Cytidine deaminase, here a bacterial form whose sequence may be one domain of the protein, removes an amino group from cytidine to give uridine. The site studied on it poses a mixed chemical problem. A strand and the loop beside it carry three arginines, Arg118, Arg120 and Arg121, interleaved with greasy Ile119 and Val122. Alongside lie helices where Lys8, Lys16 and Lys20 alternate with the acids Asp11 and Glu13, around a small apolar spot at Val15. A binder has to answer charge with charge, satisfy the exposed strand backbone and still bury some grease.

Target, cytidine deaminase: MSSVCRCKVADGELVKAAVKARKLAYCPYSKYRVGAVVVGASGAVYTGANVENASFGLTVCAERIAIFKAITGGEKAIKAVYVAAKMPNPCGACRQVMAEFMRPDGKVVLISATGEGRIRRVETQTLKTLLPHAFSPAGAGL

The binder is a nanobody, numbered sequentially along the chain shown.

Starting binder: EVQLVESGGGLVQAGGSLRLSCVASGILFSSTQLAWYRQPPGNERDWVATIGKDLIVYADSVKGRFTVSRDNAKNTLYLQMNSLEPEDTATYYCWDENRKIWGQGTLVTVSS

Here is the predicted structure of the unmutated complex.
């Protein structure tokens, strides 16, 4: 399994990996599959997919699964996040988790794909664009 | 006024090559993410390739045969199409992701 790779991986491969990661989703209630790929500061690659719960407040999005794997795998920061779904825009909670570990100019790649895996659109954003004026512990004196 | 104008389409035999151009006016390409799409006759517009500041990605159907590039000095986006197949027959469009603007399209016909 290529969930952790120290080799340099081309951006096009990461896009395809995020689309493929959707197959790992546990989403019996919504049937909405999301896949994510995260690149750590080391260049290592981590994958995630959404894991739903009957109590929807306990659901964990693909982006957060991948970020948590990266951090507990030893990464000190996240360089990029690739998200694939029919509508790949991260929720607010995911944007806040990204802000904990990514610089404002960190890359977030949004991949619109059909259920069959056909890519319809690829859009690159920065974290700053997705979460302007983000809460900062340092800015809050913490 | 922002406009995108594609050119370079035409009739080509299978195995041949073409280079498409998309020239922008009213914007700087260096400040935007760009893409090529194509619409085969009677079908929906399909994504072909995207080029951004740090990203180049291709649809599986064209990977290895098509190369997207840009020349910021000329404000021009290119699509080099090699090893063309009849299935590549389509009207090709350039797309400015930031401004949500399509070009007029250029027709590519690949004969067997």
């Amino acid at each position: 399994m290529s969930s952790v790779c120290r080799c340099k991986v081309a951006d096009g491969e990461l896009v395809k990996a995020a689309v493929k990661a959707r197959k790992l989703a546990y989403c019996p209630y919504s049937k909405y599959r999301v896949g994510a790929v995260v690149v750590g500061a080391s260049g290592a690659v981590y994958t995630g997919a959404n894991v739903e719960n009957a109590s929807f407040g306990l659901t964990v999005c693909a982006e957060r699964i991948a970020i948590f794997k990266a951090i507990t795998g030893g990464e000190k920061a996240i360089k990029a996040v690739y998200v694939a779904a029919k509508m790949p825009n991260p929720c607010g909670a995911c944007r806040q988790v990204m802000a904990e570990f990514m610089r404002p100019d960190g890359k977030v790649v949004l991949i619109s794909a059909t259920g069959e895996g056909r890519i319809r659109r690829v859009e690159t954003q920065t974290l700053k664009t997705l979460l302007p004026h983000a809460f900062s512990p340092a800015g809050a004196g913490l | 006024e922002v406009q995108l104008v594609e050119s370079g389409g035409g009739l080509v035999q299978a195995g041949g090559s073409l280079r498409l151009s998309c020239v922008a006016s009213g914007i700087l390409f260096s400040s935007t993410q760009l893409a090529w799409y194509r619409q085969p006759p009677g079908n929906e517009r399909d994504w072909v390739a995207t080029i951004g500041k740090d990203l180049i990605v291709y649809a599986d159907s064209v990977k290895g045969r098509f190369t997207v590039s840009r020349d910021n000095a000329k404000n021009t986006l290119y699509l080099q199409m090699n090893s063309l197949e009849p299935e590549d027959t389509a009207t090709y469009y350039c797309w400015d992701e930031n401004r949500k603007i399509w070009g007029q399209g250029t027709l590519v016909t690949v004969s067997s």

Every structure here is computed, and every outcome is a prediction model's own score for the modelled interface; nothing is measured.

In the starting model, Gln33 in CDR1 hydrogen-bonds to the target's strand, and Val57 in CDR2 sits against Gly12, Val15 and Val122. Framework residues Glu44, Asp46, Asp60 and Lys63 form salt bridges with Arg120, Arg118, Lys16 and Glu13 of the target. In CDR3, Glu97 pairs with Arg121 but lies close to the like-charged Glu123.

The first mutant carries two edits in CDR2, threonine 50 to isoleucine and leucine 55 to isoleucine. It is superior by the score and becomes the working design. Thr50 touches the target's Val122, while Ile50 rests on Ile119. Leu55 meets only Asp11; Ile55 reaches Asp11, Val15, Val109 and Val122. The modelled pose also shifts, so the gain can't be assigned to either edit, though more apolar contact probably helps.

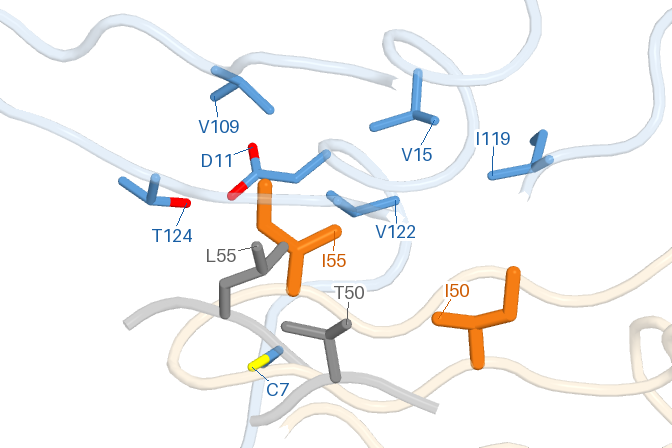
Close-up of leucine 55 to isoleucine and threonine 50 to isoleucine, old side chains gray and new ones orange, with target residues including Asp11, Val15, Val109, Ile119 and Val122 in blue. The close-ups each come from a single predicted structure, whose polar contacts are dashed; only those that persist from model to model count as bonds in the text.

Next come isoleucine 56 to valine in CDR2 and glutamate 97 to tyrosine in CDR3. By the score this mutant is far inferior, and the working design stands. Ile56 only grazes Lys8 and Gly12, and Glu97 lies at the fringe of Arg120 and Arg121. The model finds no dependable placement for the pair of edits. Losing a negative charge beside two arginines may contribute.

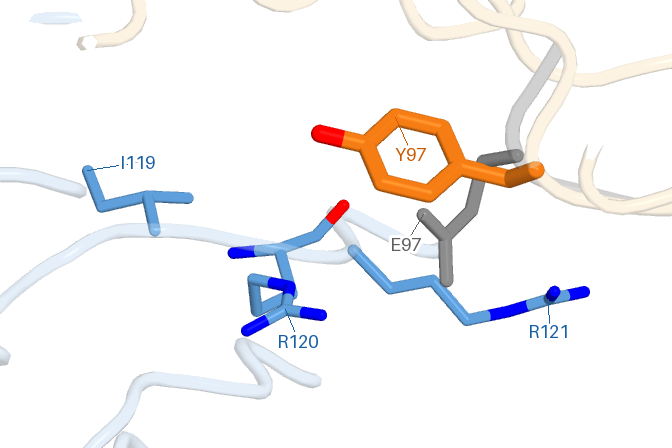
Close-up of glutamate 97 to tyrosine, laid onto the earlier design's pose, with target residues Ile119, Arg120 and Arg121.

Another mutant combines isoleucine 55 to phenylalanine with tyrosine 58 to glutamine, both in CDR2. The score puts it far below the working design, which is kept. Ile55 touches Asp11, Val15, Val109 and Val122, and Tyr58 hydrogen-bonds to Lys16 through its own backbone. With both edits the docking becomes unreliable. Phenylalanine is larger than isoleucine and may not fit the same spot, but the edits aren't separated.

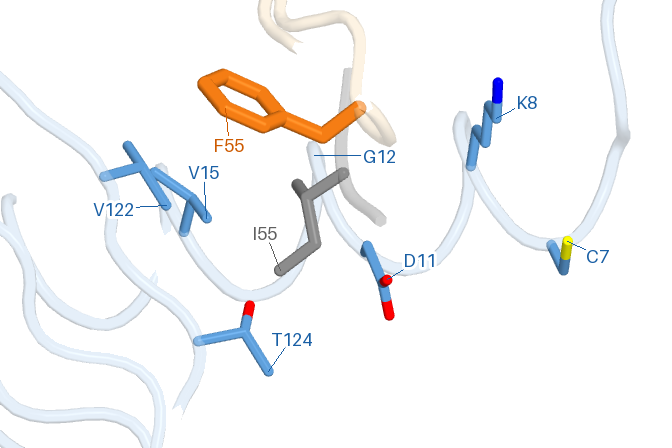
Close-up of isoleucine 55 to phenylalanine, with target residues including Asp11, Val15 and Val122.

Isoleucine 55 to arginine is now paired with alanine 59 to tyrosine, also in CDR2. The result is far inferior by the score, so neither edit is carried forward. Ile55 sits in the same largely apolar surroundings as before, and small Ala59 just brushes Lys16. No trustworthy pose emerges. A charged side chain is a poor substitute among valines, which may be part of the cause.

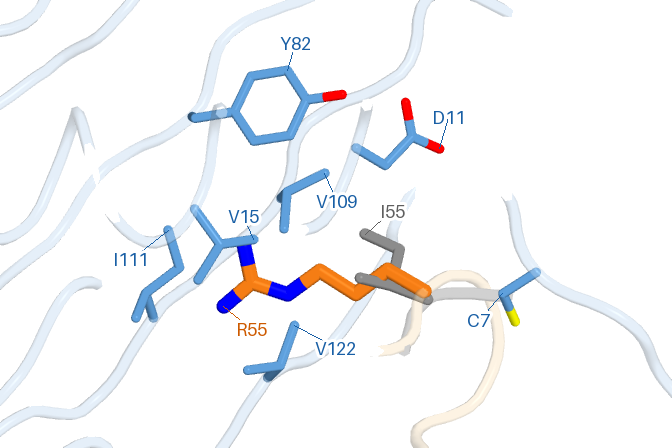
Close-up of isoleucine 55 to arginine, laid onto the earlier design's pose, with target residues including Asp11, Val15, Val109 and Val122.

In this mutant, glutamine 33 becomes lysine in CDR1 and aspartate 54 becomes methionine in CDR2. It is inferior by a wide margin on the score, and the working design is unchanged. Gln33 hydrogen-bonds to the backbone of Arg120 and Val122 and lies against Arg121; Asp54 has marginal contact with Lys8, Asp11 and Thr124. The model can't place the mutant securely. Lysine brings positive charge towards arginines, a plausible handicap.

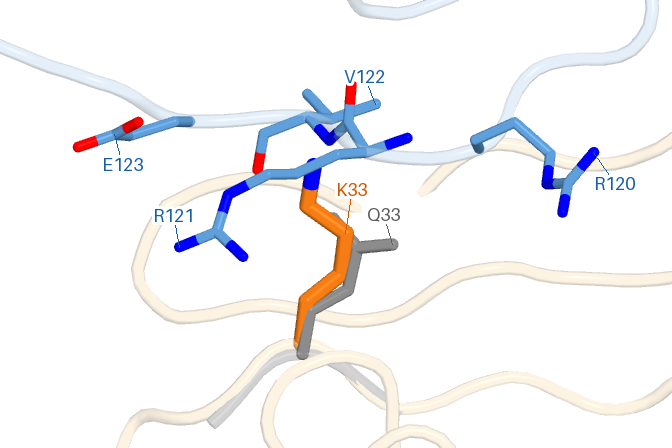
Close-up of glutamine 33 to lysine, laid onto the earlier design's pose, with target residues Arg120, Arg121, Val122 and Glu123.

The following mutant has aspartate 54 to tyrosine and glutamate 97 to arginine. It too is far inferior by the score, and both edits are dropped. Asp54 is peripheral, near Lys8, Asp11 and Thr124, while Glu97 lies at the edge of Arg120 and Arg121. The predicted complex loses its definition. Arginine at 97 sets like charge against like, which probably hurts, though tyrosine 54 can't be excluded as a cause.

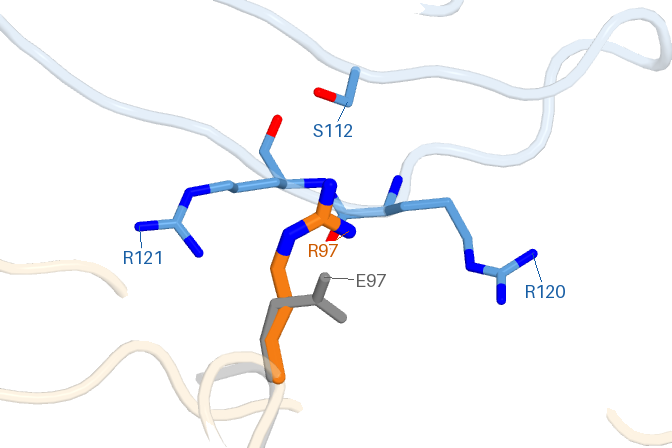
Close-up of glutamate 97 to arginine, laid onto the earlier design's pose, with target residues Ser112, Arg120 and Arg121.

A single edit follows in CDR2, glycine 52 to alanine. This mutant is superior by the score and becomes the new working design. Gly52 has no lasting contact with the target; Ala52 touches Val122. Since the edit stands alone, the predicted gain belongs to it. One added methyl group against a valine is a small apolar contact, and that likely suits this spot.

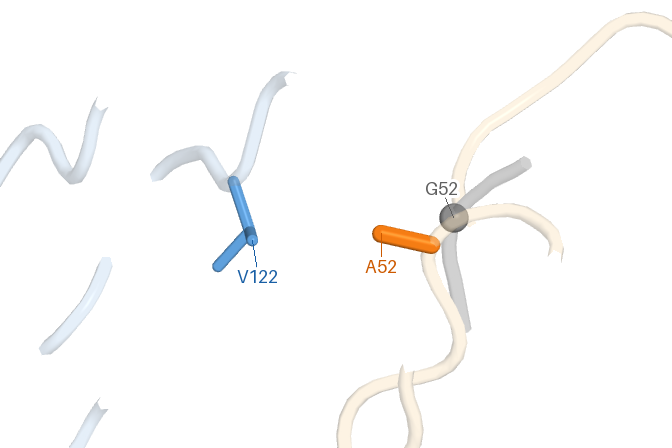
Close-up of glycine 52 to alanine, with target residue Val122.

Glutamine 33 to glutamate and valine 57 to leucine are made together. Scored against the working design, the mutant is far inferior, and it is set aside. Gln33 holds its backbone hydrogen bonds to Arg120 and Val122, and Val57 lies against Gly12, Val15 and Lys16. No pose can be relied on once both change. Glutamate lacks glutamine's neutral amide, a possible reason, but leucine's extra bulk is another.

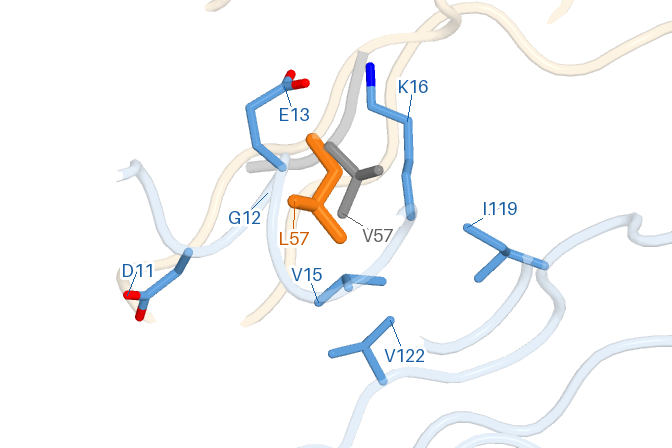
Close-up of valine 57 to leucine, laid onto the earlier design's pose, with target residues including Gly12, Val15 and Lys16.

Glutamine 33 to asparagine is tried by itself. It is far inferior by the score, and glutamine stays. Its hydrogen bonds to the backbone of Arg120 and Val122, and its contact with Arg121, have no dependable counterpart in the mutant's model. Asparagine has the same amide on a shorter side chain, so reach probably matters here as well as polarity.

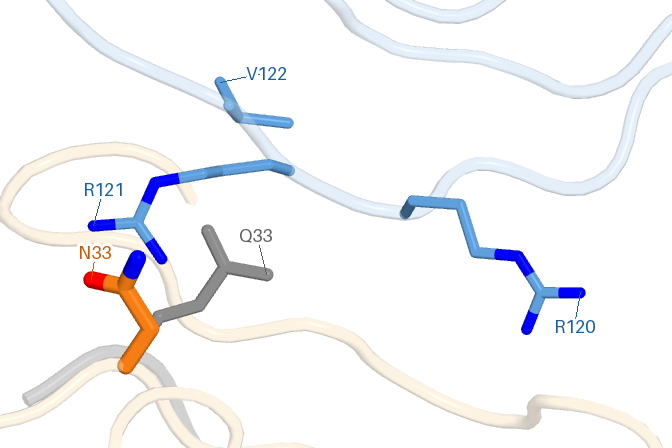
Close-up of glutamine 33 to asparagine, laid onto the earlier design's pose, with target residues Arg120, Arg121 and Val122.

Tyrosine 58 to isoleucine in CDR2 is joined by asparagine 98 to tyrosine in CDR3. The pair is superior by the score, and both edits enter the working design. Residue 58 keeps its backbone hydrogen bond to Lys16 whichever side chain it carries. At 98, a hydrogen bond to Arg121 gives way to contact with a tyrosine ring, and Glu97 now forms a salt bridge with the same arginine. An aromatic ring often sits well beside a cation, which may help, but the edits aren't tested apart. Less favorably, Lys63 now lies near Lys16, and Lys100 near Arg121.

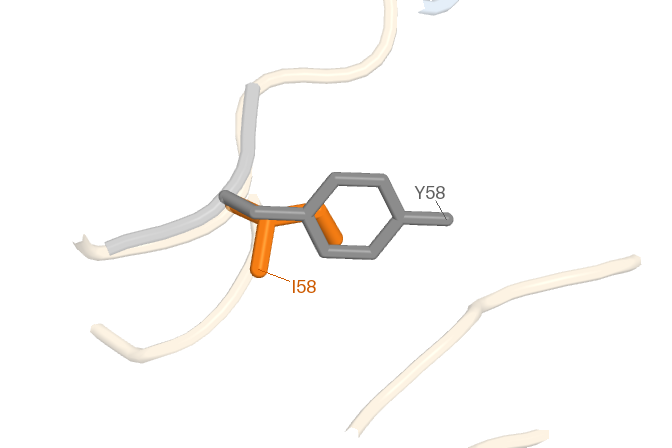
Close-up of tyrosine 58 to isoleucine, with no target residue close enough to be drawn.

The next mutant takes isoleucine 55 to threonine and tyrosine 98 to phenylalanine. It proves far inferior by the score, leaving the working design in place. Ile55 touches Asp11, Val109 and Val122; Thr55 gains a hydrogen bond to Asp11 but loses Val109. Phe98 still lies against Arg121, as Tyr98 does. Threonine is less greasy than isoleucine, yet these modest contact changes don't explain so large a drop.

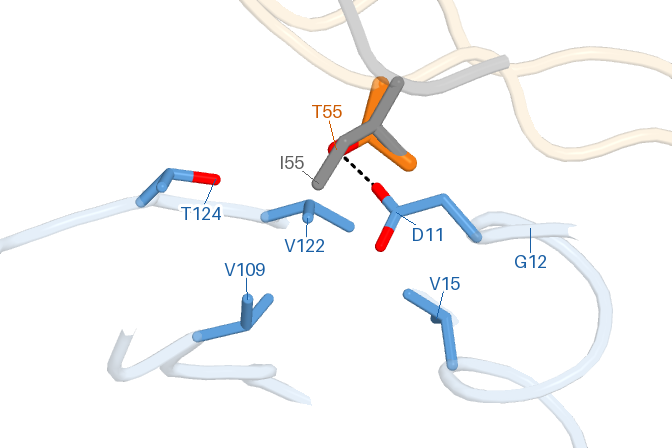
Close-up of isoleucine 55 to threonine, with target residues including Asp11, Val109 and Val122.

Glutamine 33 to arginine is another lone edit. By the score the mutant is far inferior, and glutamine is retained. In the working design Gln33 bonds to the backbone of Arg120 and Val122 and touches Arg121; with arginine the model settles on no convincing arrangement. Arginine can hydrogen-bond, but it is bulkier and positively charged, and repulsion from the target's own arginines is a likely cost.

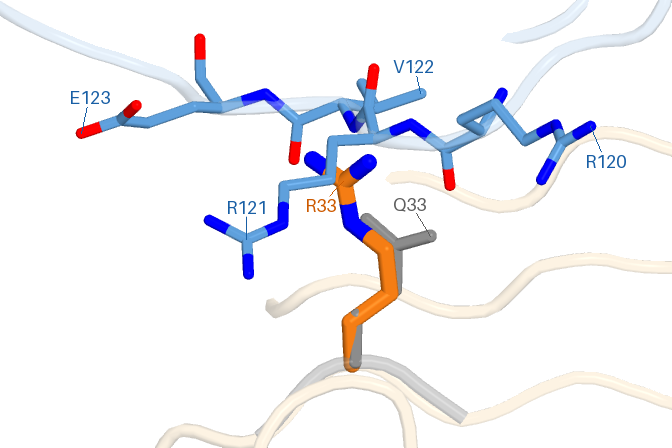
Close-up of glutamine 33 to arginine, laid onto the earlier design's pose, with target residues Arg120, Arg121, Val122 and Glu123.

Here aspartate 54 becomes valine and alanine 59 becomes phenylalanine, both in CDR2. The mutant is far inferior by the score and isn't adopted. Neither original residue does much at the interface: Asp54 skims Lys8, and Ala59 skims Lys16. Their contacts therefore don't account for the loss of a dependable pose. Phenylalanine's much greater size may disturb the fit, but that remains a guess.

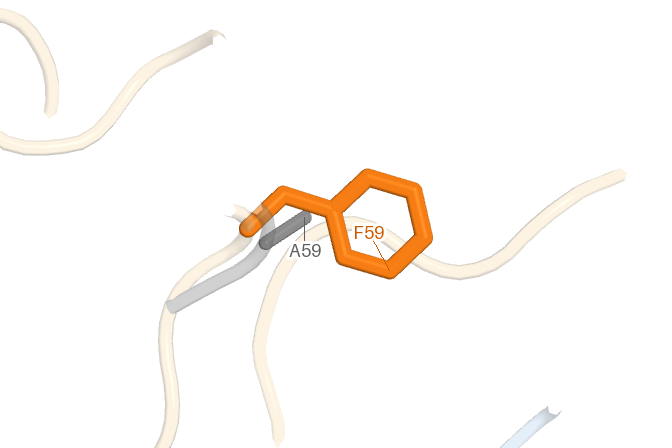
Close-up of alanine 59 to phenylalanine, laid onto the earlier design's pose, with no target residue close enough to be drawn.

Aspartate 54 to glutamine is combined with tyrosine 98 to aspartate. This mutant is level with the working design by the score, and the working design is kept. Gln54 has no lasting contact, whereas Asp54 grazes Lys8. Asp98 forms a salt bridge with Arg121 in place of the tyrosine contact, but Glu97 loses its own salt bridge there. The close approaches of Lys63 to Lys16 and Lys100 to Arg121 also disappear. Gains and losses may simply offset each other.

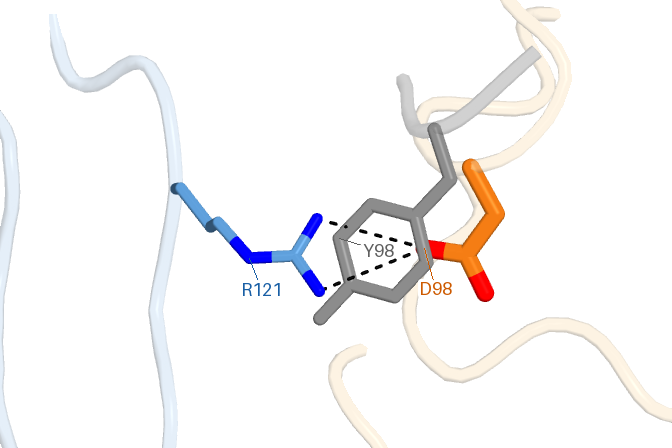
Close-up of tyrosine 98 to aspartate, with target residue Arg121.

Isoleucine 55 to arginine returns, this time with tyrosine 98 to phenylalanine. The score again falls far below that of the working design, which doesn't change. Ile55 contacts Asp11, Val109 and Val122, and Tyr98 contacts Arg121; neither contact survives in a pose worth trusting. Arginine's charge is ill suited to the valines around 55, a reasonable but unproven explanation given the second edit.

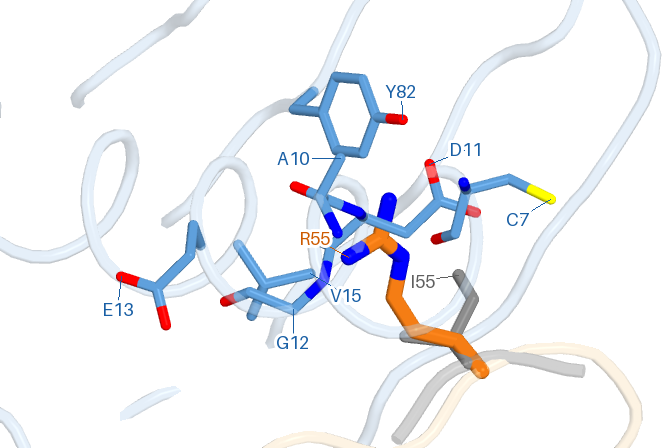
Close-up of isoleucine 55 to arginine, laid onto the earlier design's pose, with target residues including Asp11, Gly12, Glu13 and Val15.

Glutamine 33 to methionine stands alone. It is far inferior by the score, so the edit is discarded. Gln33 uses its side chain to hydrogen-bond to the backbone of Arg120 and Val122. Methionine is of similar length but has no amide, and the predicted pose is no longer secure. Length without hydrogen-bonding ability seems not to be enough.

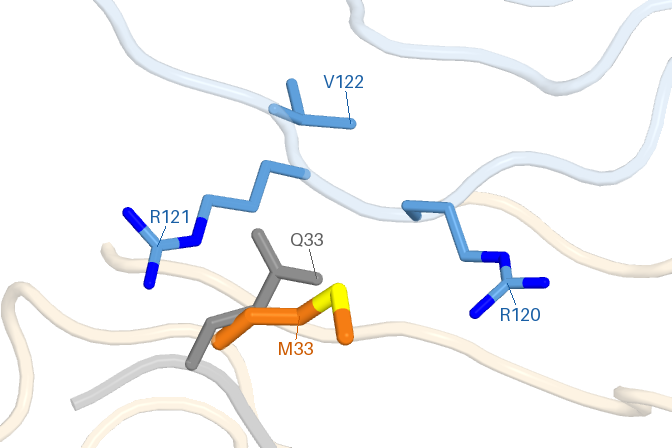
Close-up of glutamine 33 to methionine, laid onto the earlier design's pose, with target residues Arg120, Arg121 and Val122.

Glutamine 33 to valine is likewise a single edit. The mutant is far inferior by the score, and the working design keeps glutamine. Valine is both shorter and apolar, so it can't replace the side-chain hydrogen bonds to Arg120 and Val122. That probably explains why the model loses a firm placement.

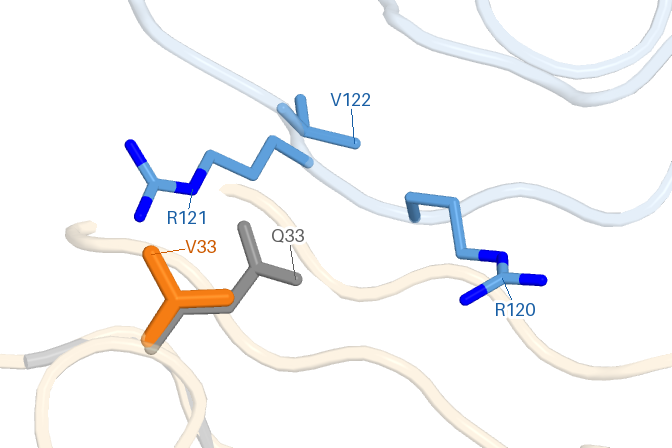
Close-up of glutamine 33 to valine, laid onto the earlier design's pose, with target residues Arg120, Arg121 and Val122.

Glutamine 33 to glutamate is made together with aspartate 54 to tyrosine. This mutant is far inferior by the score, and neither edit is kept. Gln33 has its usual bonds to the strand backbone, while Asp54 merely skims Lys8. The model offers no reliable pose. Glutamate might be expected to welcome nearby Arg121, yet any such attraction doesn't rescue the pair; loss of the neutral amide may matter more.

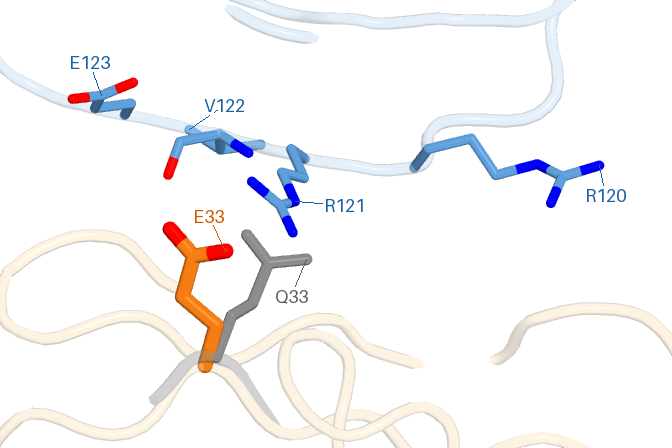
Close-up of glutamine 33 to glutamate, laid onto the earlier design's pose, with target residues Arg120, Arg121, Val122 and Glu123.

The best design overall is the working design with Ile50, Ala52, Ile55, Ile58 and Tyr98. It is far superior to the starting binder by the score, though the model's confidence in its interface is only moderate.

Final binder: EVQLVESGGGLVQAGGSLRLSCVASGILFSSTQLAWYRQPPGNERDWVAIIAKDIIVIADSVKGRFTVSRDNAKNTLYLQMNSLEPEDTATYYCWDEYRKIWGQGTLVTVSS

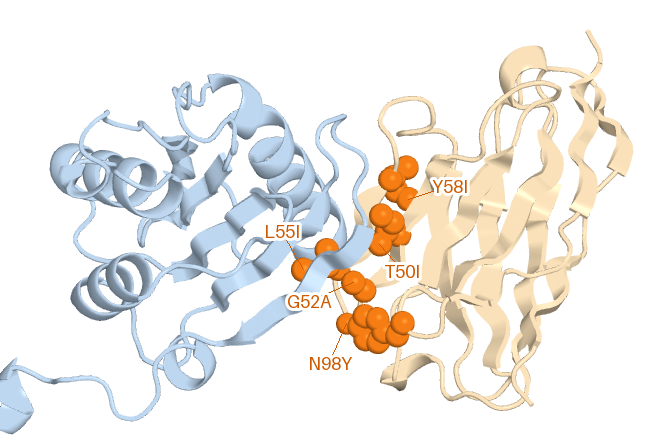
The whole final complex, target pale blue and binder pale orange, with the side chains that differ from the start shown as orange spheres.

Taken together, the predictions favor a binder that meets the target's strand with a neutral amide of the right length. Position 33 carries the clearest lesson: asparagine, arginine, methionine and valine each fail there alone, and lysine and glutamate fail in company, so glutamine is best left in place. Position 55 favors isoleucine against Asp11, Val109 and Val122; phenylalanine, arginine and threonine all lose heavily, though always alongside another edit. Alanine at 52 is a gain in its own right, while isoleucine at 50, touching Ile119, is supported only as part of a pair.

Near Arg121, the predictions favor keeping an acid at 97, since tyrosine and arginine there appear only in losing pairs. Tyrosine suits 98, and aspartate scores level in combination. At 58 the side chain looks flexible, because the contact with Lys16 comes from the backbone. Larger residues at 57 and 59 are best treated with caution, as they occur only in failed pairs. Position 54 has little contact and gives no clear rule. Asp46, Asp60 and Lys63 are never edited, but their modelled salt bridges with Arg118, with Lys16 and Lys20, and with Glu13 are sensible to preserve. What to avoid above all is added positive charge facing the arginine-rich strand; Lys100, close to Arg121, is an untested place to look for relief.